Side-chain edits in a minibinder against ribosomal protein uL23

The target was the bacterial large ribosomal subunit protein uL23: MKDAYQVILQPLITEKSTIFRESNKYAFVVDRKATKPQIRRAAEELFDIEGDILKIRTMRVRGKPKGKMLRYQRGRKPHWKKAIITLKEGATIQAFETI

The starting design was a helical minibinder of 84 residues: SEVERLDRKIRRKRRMIRKMLEEEKDDPDFRQVLEMFRAGKSPEEIAEVALELAKRNPNLAIPFMMFVTLARLYRKRAAAEAAQ

Backbone model:
Amino acid sequence: MKDAYQVILQPLITEKSTIFRESNKYAFVVDRKATKPQIRRAAEELFDIEGDILKIRTMRVRGKPKGKMLRYQRGRKPHWKKAIITLKEGATIQAFETI
Amino acid sequence: SEVERLDRKIRRKRRMIRKMLEEEKDDPDFRQVLEMFRAGKSPEEIAEVALELAKRNPNLAIPFMMFVTLARLYRKRAAAEAAQ
């Protein structure tokens, strides 16, 4: 079994991240092969939110084209997986809330 | 007990941080936050610095969140111990 930090790789911090937090949603880049149960377990262990996860959505995101205007870089970066974790009302991932 | 519960959480997080350390120990930003944690800085102090560093290097965001969480667990443990 992979360790939690090998399942959840980084938070997605974008302009939409603020909107997600208002809806108790947190977005992360996760391992491409991770299942929803694996992501749930990893998040609970990493963020100390056991029992607080209401829903997990995952989606495959198409990798962007490599480089601009270079013929040898016409391929694409690998697809990556995004997870959106919805927490129960009142629950937060406190590592982001103290800021 | 609450202290025992917190101790188990602390042990798990410390184990994960040790594994991450093997991959990140030479990164100056990782070391800065690690040194703040070792110096006993508050979770708020660590979070302020860690957030700015993670903006530059998102790969360190999860490790940094764990340092902040661990610092909070130690604060909670101290409070629980004092309440006994």

The site on the target had a nonpolar middle, including Pro11, Phe28, Leu46, Phe47, Ala95 and Phe96. Around it lay Tyr5, Gln10 and the acidic Asp3, Glu45 and Asp48. The binder set its fourth helix against the middle and its first helix along Tyr5 and the acids.

Nothing here was measured; structures and outcomes alike were computed. Each variant was made from the incumbent, the best design up to that point, and compared with it.

The first variant changed methionine 20 to histidine, on the binder's first helix, where the methionine rested against the target's Tyr5. It scored far below the incumbent, and no reliable binding arrangement emerged. A flexible, nonpolar chain probably suited the tyrosine ring better than a stiffer, more polar imidazole did.

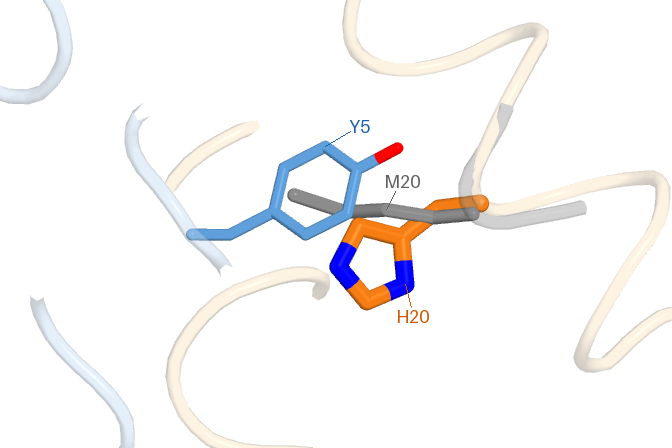
Methionine 20 to histidine is shown beside the target's Tyr5, with the old side chain gray, the new one orange and the target blue. The close-ups each come from a single predicted structure, whose polar contacts are dashed; the text goes by what most predictions agree on, which may be fewer bonds.

On the binder's third helix, alanine 47 to methionine replaced a residue that only grazed the target's Thr98. The modelled interface held about level. Met47 reached the target's Ala95 and Thr98, and the binder's Pro58 met the target's Lys68, but the added contacts brought no clear benefit and the edit was not kept.

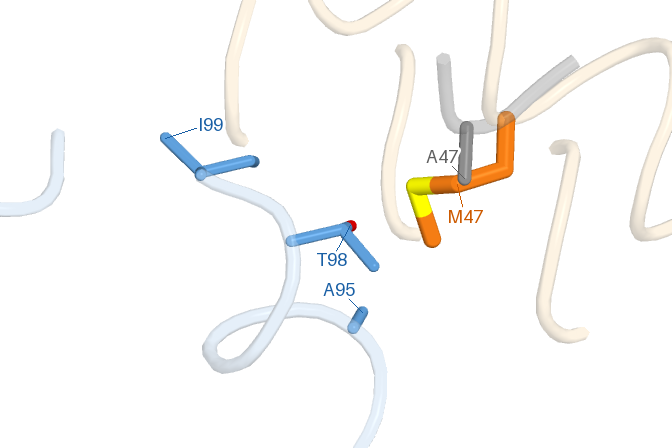
Alanine 47 to methionine is shown with the target's Ala95, Thr98 and Ile99.

The next variant combined lysine 9 to tyrosine, alanine 47 to leucine and proline 58 to histidine. Lys9 had formed a salt bridge with the target's Asp48, while Ala47 and Pro58 brushed its Thr98 and Gln10, respectively. The modelled interface deteriorated sharply, leaving the binder's placement uncertain. Losing the charge pair may have mattered, though the edits could not be judged separately.

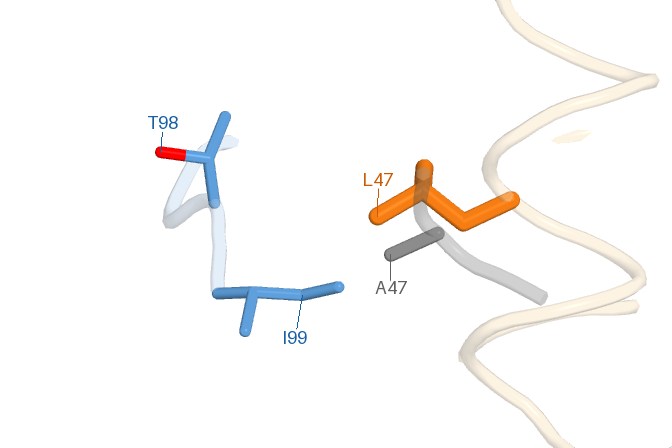
Alanine 47 to leucine appears near the target's Thr98 and Ile99.

Back on the first helix came lysine 19 to leucine. The lysine had lain against the target's Asp3 and Tyr5, making a salt bridge with the aspartate. This variant scored about the same, and the incumbent stayed. Leu19 hardly reached Asp3, but the binder's Glu24, Ile62 and Pro63 all picked up contacts with Tyr5, perhaps offsetting the lost bridge.

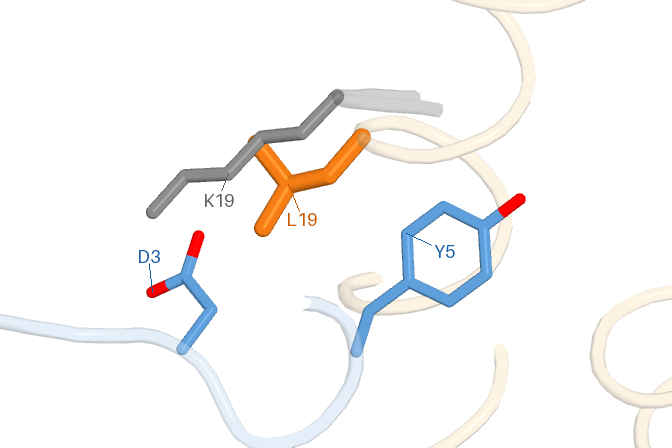
Lysine 19 to leucine is drawn with the target's Asp3 and Tyr5.

Asparagine 59 to histidine altered a fourth-helix residue in faint contact with the target's Gln10. The result was essentially a tie, and the edit was left behind. His59 only skimmed the target's Leu9 and Gln10, and a new hydrogen bond from the binder's Glu23 to the target's Tyr5 made no evident difference.

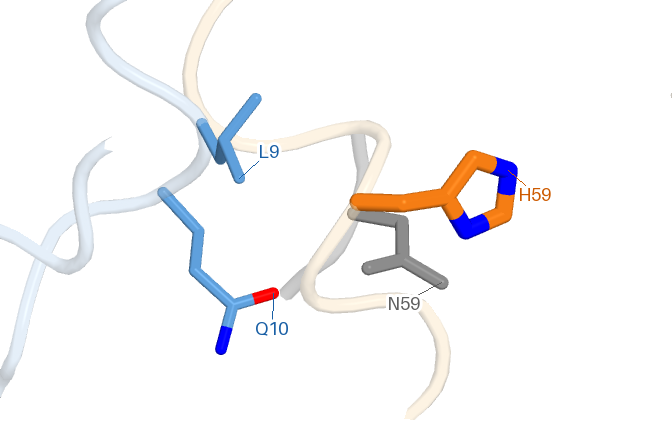
Asparagine 59 to histidine is shown by the target's Leu9 and Gln10.

A turn further along, the edit was isoleucine 62 to glutamate. The isoleucine had nestled among the target's Gln10, Pro11, Phe28, Leu46 and Phe47. The variant scored far below the incumbent and could not be placed with confidence. The likely reason was the cost of stripping water from a carboxylate in such nonpolar surroundings.

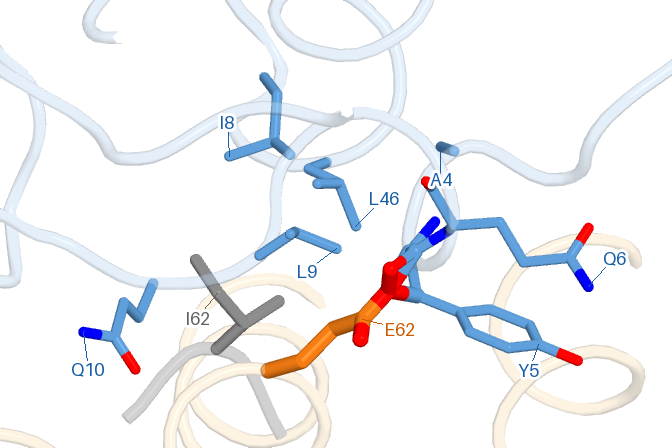
Isoleucine 62 to glutamate appears with target residues including Ile8, Gln10 and Leu46.

Another variant joined isoleucine 62 to glutamine with methionine 65 to glutamine and methionine 66 to valine. Alongside Ile62 in the nonpolar middle, Met65 had covered the target's Phe47, Ala95 and Phe96, and Met66 its Leu46. The modelled interface deteriorated, and no dependable arrangement remained. Polar amides and a shorter valine plausibly covered that surface poorly, but no single edit could be blamed.

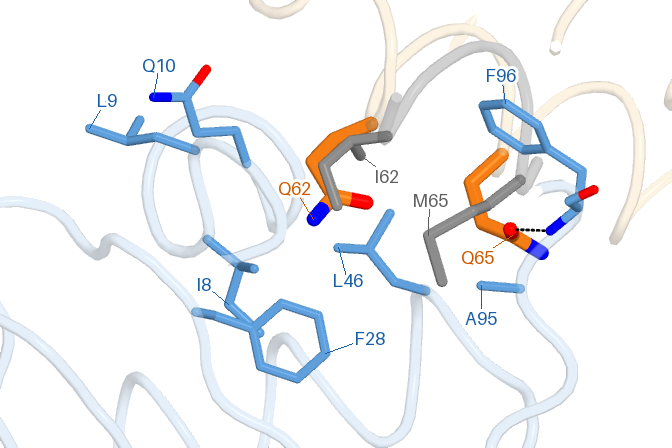
Isoleucine 62 to glutamine and methionine 65 to glutamine are shown with target residues including Phe28, Leu46 and Phe96.

Asparagine 59 to isoleucine returned to the binder residue that brushed the target's Gln10. It scored about level with the incumbent and was not retained. Like histidine, isoleucine made only glancing contact with the target's Leu9 and Gln10, suggesting a position too peripheral for its chemistry to matter much.

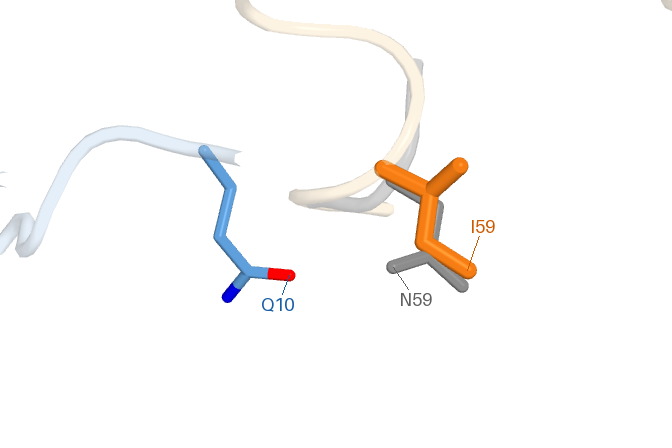
Asparagine 59 to isoleucine is drawn beside the target's Gln10.

Methionine 20 to threonine, alanine 47 to leucine and alanine 61 to valine came together. Met20 had leaned on the target's Tyr5, Ala47 had grazed its Thr98, and Ala61 had sat against its Pro11. A large deterioration of the modelled interface followed, with no trustworthy placement. Threonine and valine both branch near the backbone and suit helices less well, which may have compounded a poorer fit, though the individual effects were unresolved.

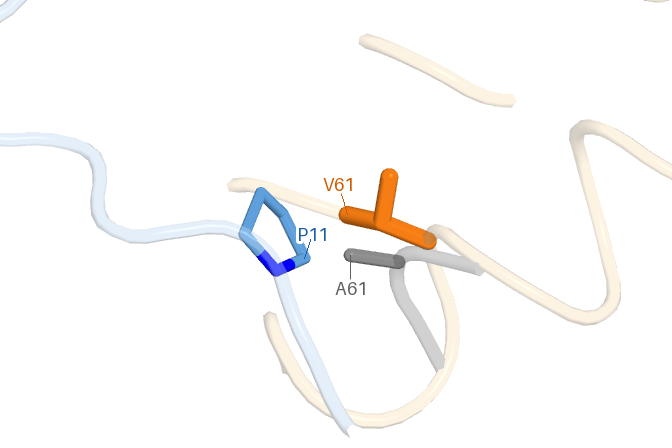
Alanine 61 to valine is shown with the target's Pro11.

Alanine 61 to isoleucine was then made alone, replacing the methyl group that met the target's Pro11. This scored below the incumbent, which was still the starting design. The binder's position was again uncertain; there was probably too little room against the proline for a branched side chain.

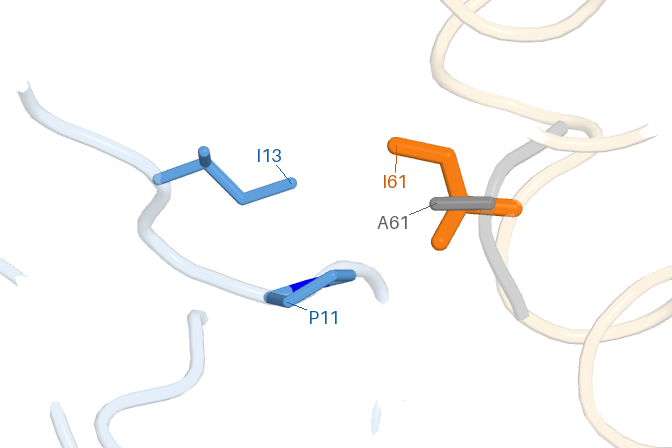
Alanine 61 to isoleucine appears with the target's Pro11 and Ile13.

The next combination was arginine 12 to methionine, phenylalanine 64 to tyrosine and methionine 65 to glutamate. Arg12 had lightly touched the target's Glu45 and Glu50, Phe64 had no persistent partner, and Met65 lay over the target's Phe47, Ala95 and Phe96. The modelled interface improved, and all three edits passed into the new incumbent.

Met12 made no lasting contact. Tyr64 lay against the target's Ala95 and Ile99 and hydrogen-bonded to its Thr98, while Glu65 kept Phe47 and Ala95 but lost Phe96. The binder's Glu23 also took over from Lys19 at the target's Tyr5, adding a hydrogen bond but approaching the like-charged Asp3. The new tyrosine hydroxyl offered a plausible explanation, although no variant isolated it.

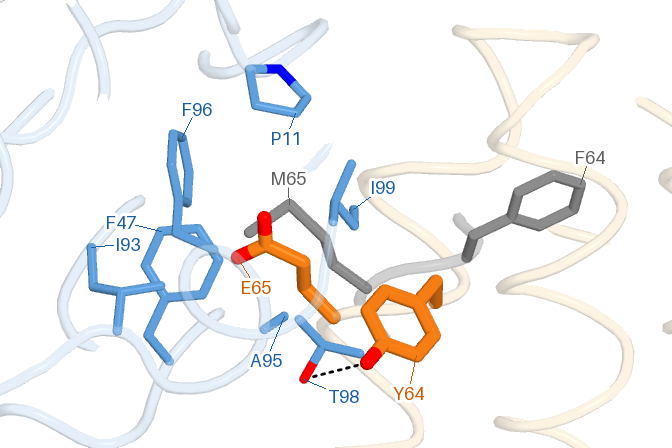
Methionine 65 to glutamate and phenylalanine 64 to tyrosine are shown with target residues including Phe47, Ala95, Thr98 and Ile99.

From that design came aspartate 27 to valine, arginine 72 to methionine and lysine 76 to tryptophan. Asp27, in a binder loop, had no regular contact with the target. On the fourth helix, Arg72 hydrogen-bonded to the backbone of the target's Phe47, and Lys76 paired with its Asp48. The variant scored far below the incumbent and lacked a convincing placement. Removing positive charges beside an acidic edge was one possible cause.

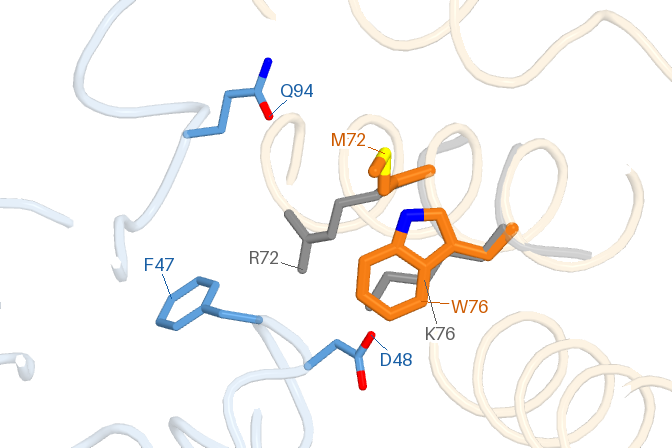
Lysine 76 to tryptophan and arginine 72 to methionine are laid onto the earlier pose, by the target's Phe47, Asp48 and Gln94.

The first helix then received lysine 13 to tryptophan, lysine 19 to histidine and glutamate 23 to tyrosine. Lys13 had hydrogen-bonded to the target's backbone at Glu45 and Leu46, Lys19 had bridged to its Asp3, and Glu23 had bonded to its Tyr5. The modelled interface deteriorated greatly, and the binder sat differently. Trp13 now met the target's Leu46, Phe47 and Ala95, His19 bonded to its Gln10, and Tyr23 touched its Gln10 and Lys64. The original polar contacts may have helped hold the helix in register.

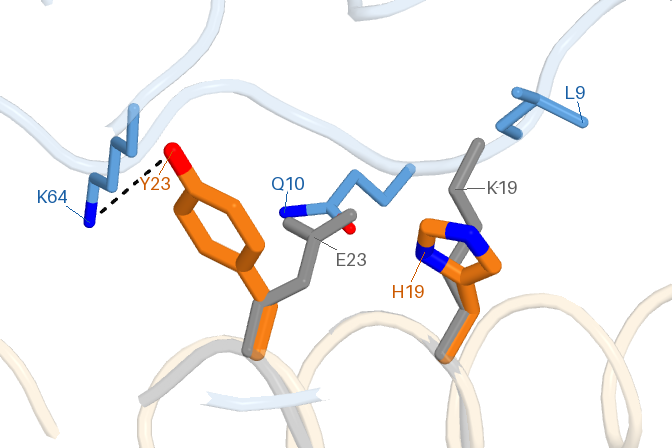
Glutamate 23 to tyrosine and lysine 19 to histidine appear by the target's Leu9, Gln10 and Lys64, with the old binder laid onto the new pose.

Phenylalanine 30 to glutamine changed a second-helix residue that scarcely reached the target's Arg71. It scored below the incumbent. Gln30 had no stable target contact, and the fourth helix lost packing against the target's Leu46, Leu70 and Ile99, while contacts appeared at its Gln94 and Tyr5. Direct contacts did not explain the result; the ring may have supported the binder's own fold.

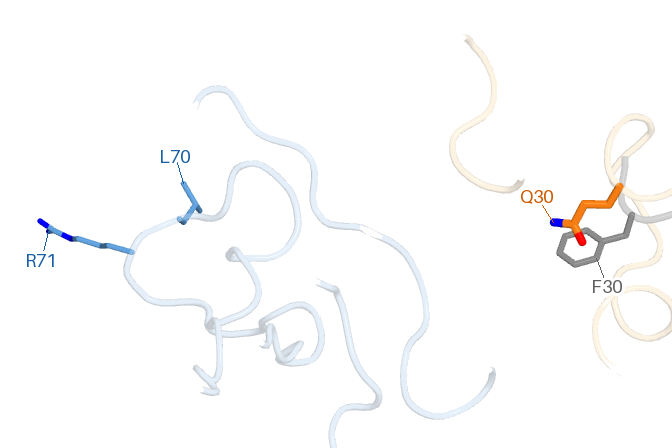
Phenylalanine 30 to glutamine is drawn near the target's Leu70 and Arg71.

Next was isoleucine 62 to methionine. In the incumbent, this isoleucine rested on the target's Pro11 and Leu46. The variant scored above the incumbent and replaced it. Met62 kept those partners and added the target's Ile8, Gln10 and Phe47, while the binder's Met16 and Tyr64 gained packing against Leu46 and Thr98, respectively. A longer, unbranched chain probably followed this surface more closely, without the burial penalty of glutamate or glutamine.

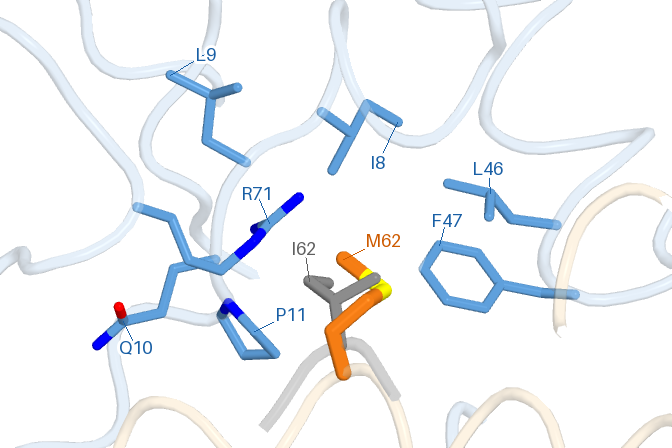
Isoleucine 62 to methionine is shown among target residues including Ile8, Gln10, Pro11, Leu46 and Phe47.

Methionine 20 to histidine was repeated in this background, where Met20 still lay against the target's Tyr5. The modelled interface deteriorated, though less steeply than before. His20 stayed on Tyr5 and the binder's Met66 joined it, while the binder's Glu24 lost the target's Arg71. Merely touching the tyrosine seemed insufficient, again suggesting a preference for a pliable, nonpolar partner.

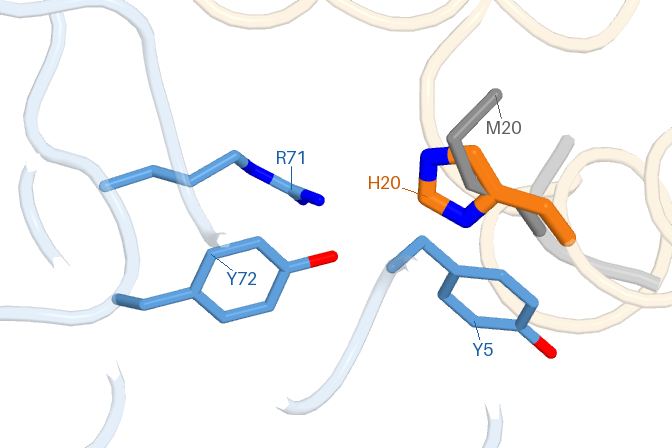
Methionine 20 to histidine appears with the target's Tyr5, Arg71 and Tyr72.

Glutamate 65 to methionine put back the starting residue at that position. In the incumbent, Glu65 touched the target's Phe47, Ile93 and Gln94 and hydrogen-bonded to its backbone at Gln94 and Ala95. The modelled interface improved, and the edit was kept. Met65 spread across the target's Pro11, Phe28, Phe47, Ala95, Phe96 and Ile99, and the binder's Val68 reached Ala95. Meanwhile the binder's Met62 gave up Pro11 and Leu46, and its Leu51 left Thr98. Filling the nonpolar middle apparently outweighed the lost hydrogen bonds, so the earlier combination may have improved despite its glutamate.

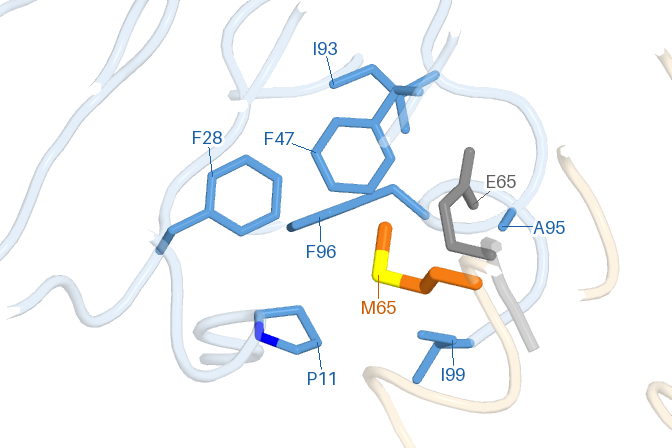
Glutamate 65 to methionine is shown with target residues including Pro11, Phe28, Phe47 and Phe96.

That variant was the best overall, and it scored far above the start: SEVERLDRKIRMKRRMIRKMLEEEKDDPDFRQVLEMFRAGKSPEEIAEVALELAKRNPNLAMPYMMFVTLARLYRKRAAAEAAQ

It differed from the start by arginine 12 to methionine, isoleucine 62 to methionine and phenylalanine 64 to tyrosine, and its interface was predicted with confidence.

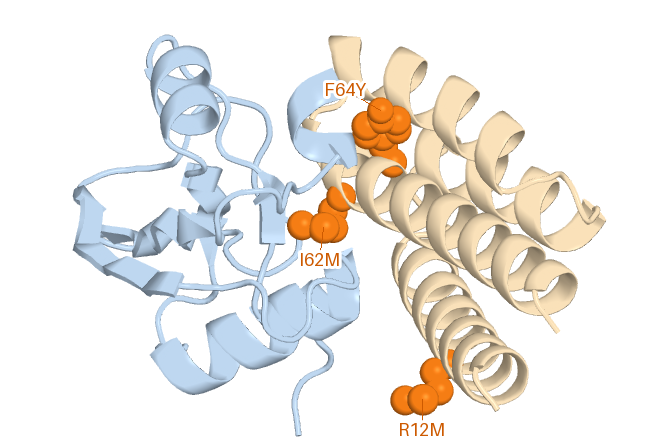
The whole final complex shows the target in pale blue and the binder in pale orange, with side chains that differ from the start as orange spheres.

For this target, the predictions favored a nonpolar center on the binder's fourth helix: flexible methionines at 62 and 65 around the target's Phe47, Met66 against its Leu46, and a small alanine at 61 against its Pro11. Tyr64 added packing and a hydrogen bond at the target's Thr98, though its separate worth was untested. On the first helix, they favored methionine at 20 against the target's Tyr5. Lysines at 9, 13 and 76 and arginine at 72 seemed worth keeping near the acidic edge, on evidence from combined edits only.

The predictions argued against charged or polar residues at binder positions 62 and 65, branched bulk at 61, histidine at 20 and glutamine in place of Phe30. Single edits at 19, 47 and 59 changed little, and the best design came with close nonpolar packing in the middle and polar contacts preserved around it.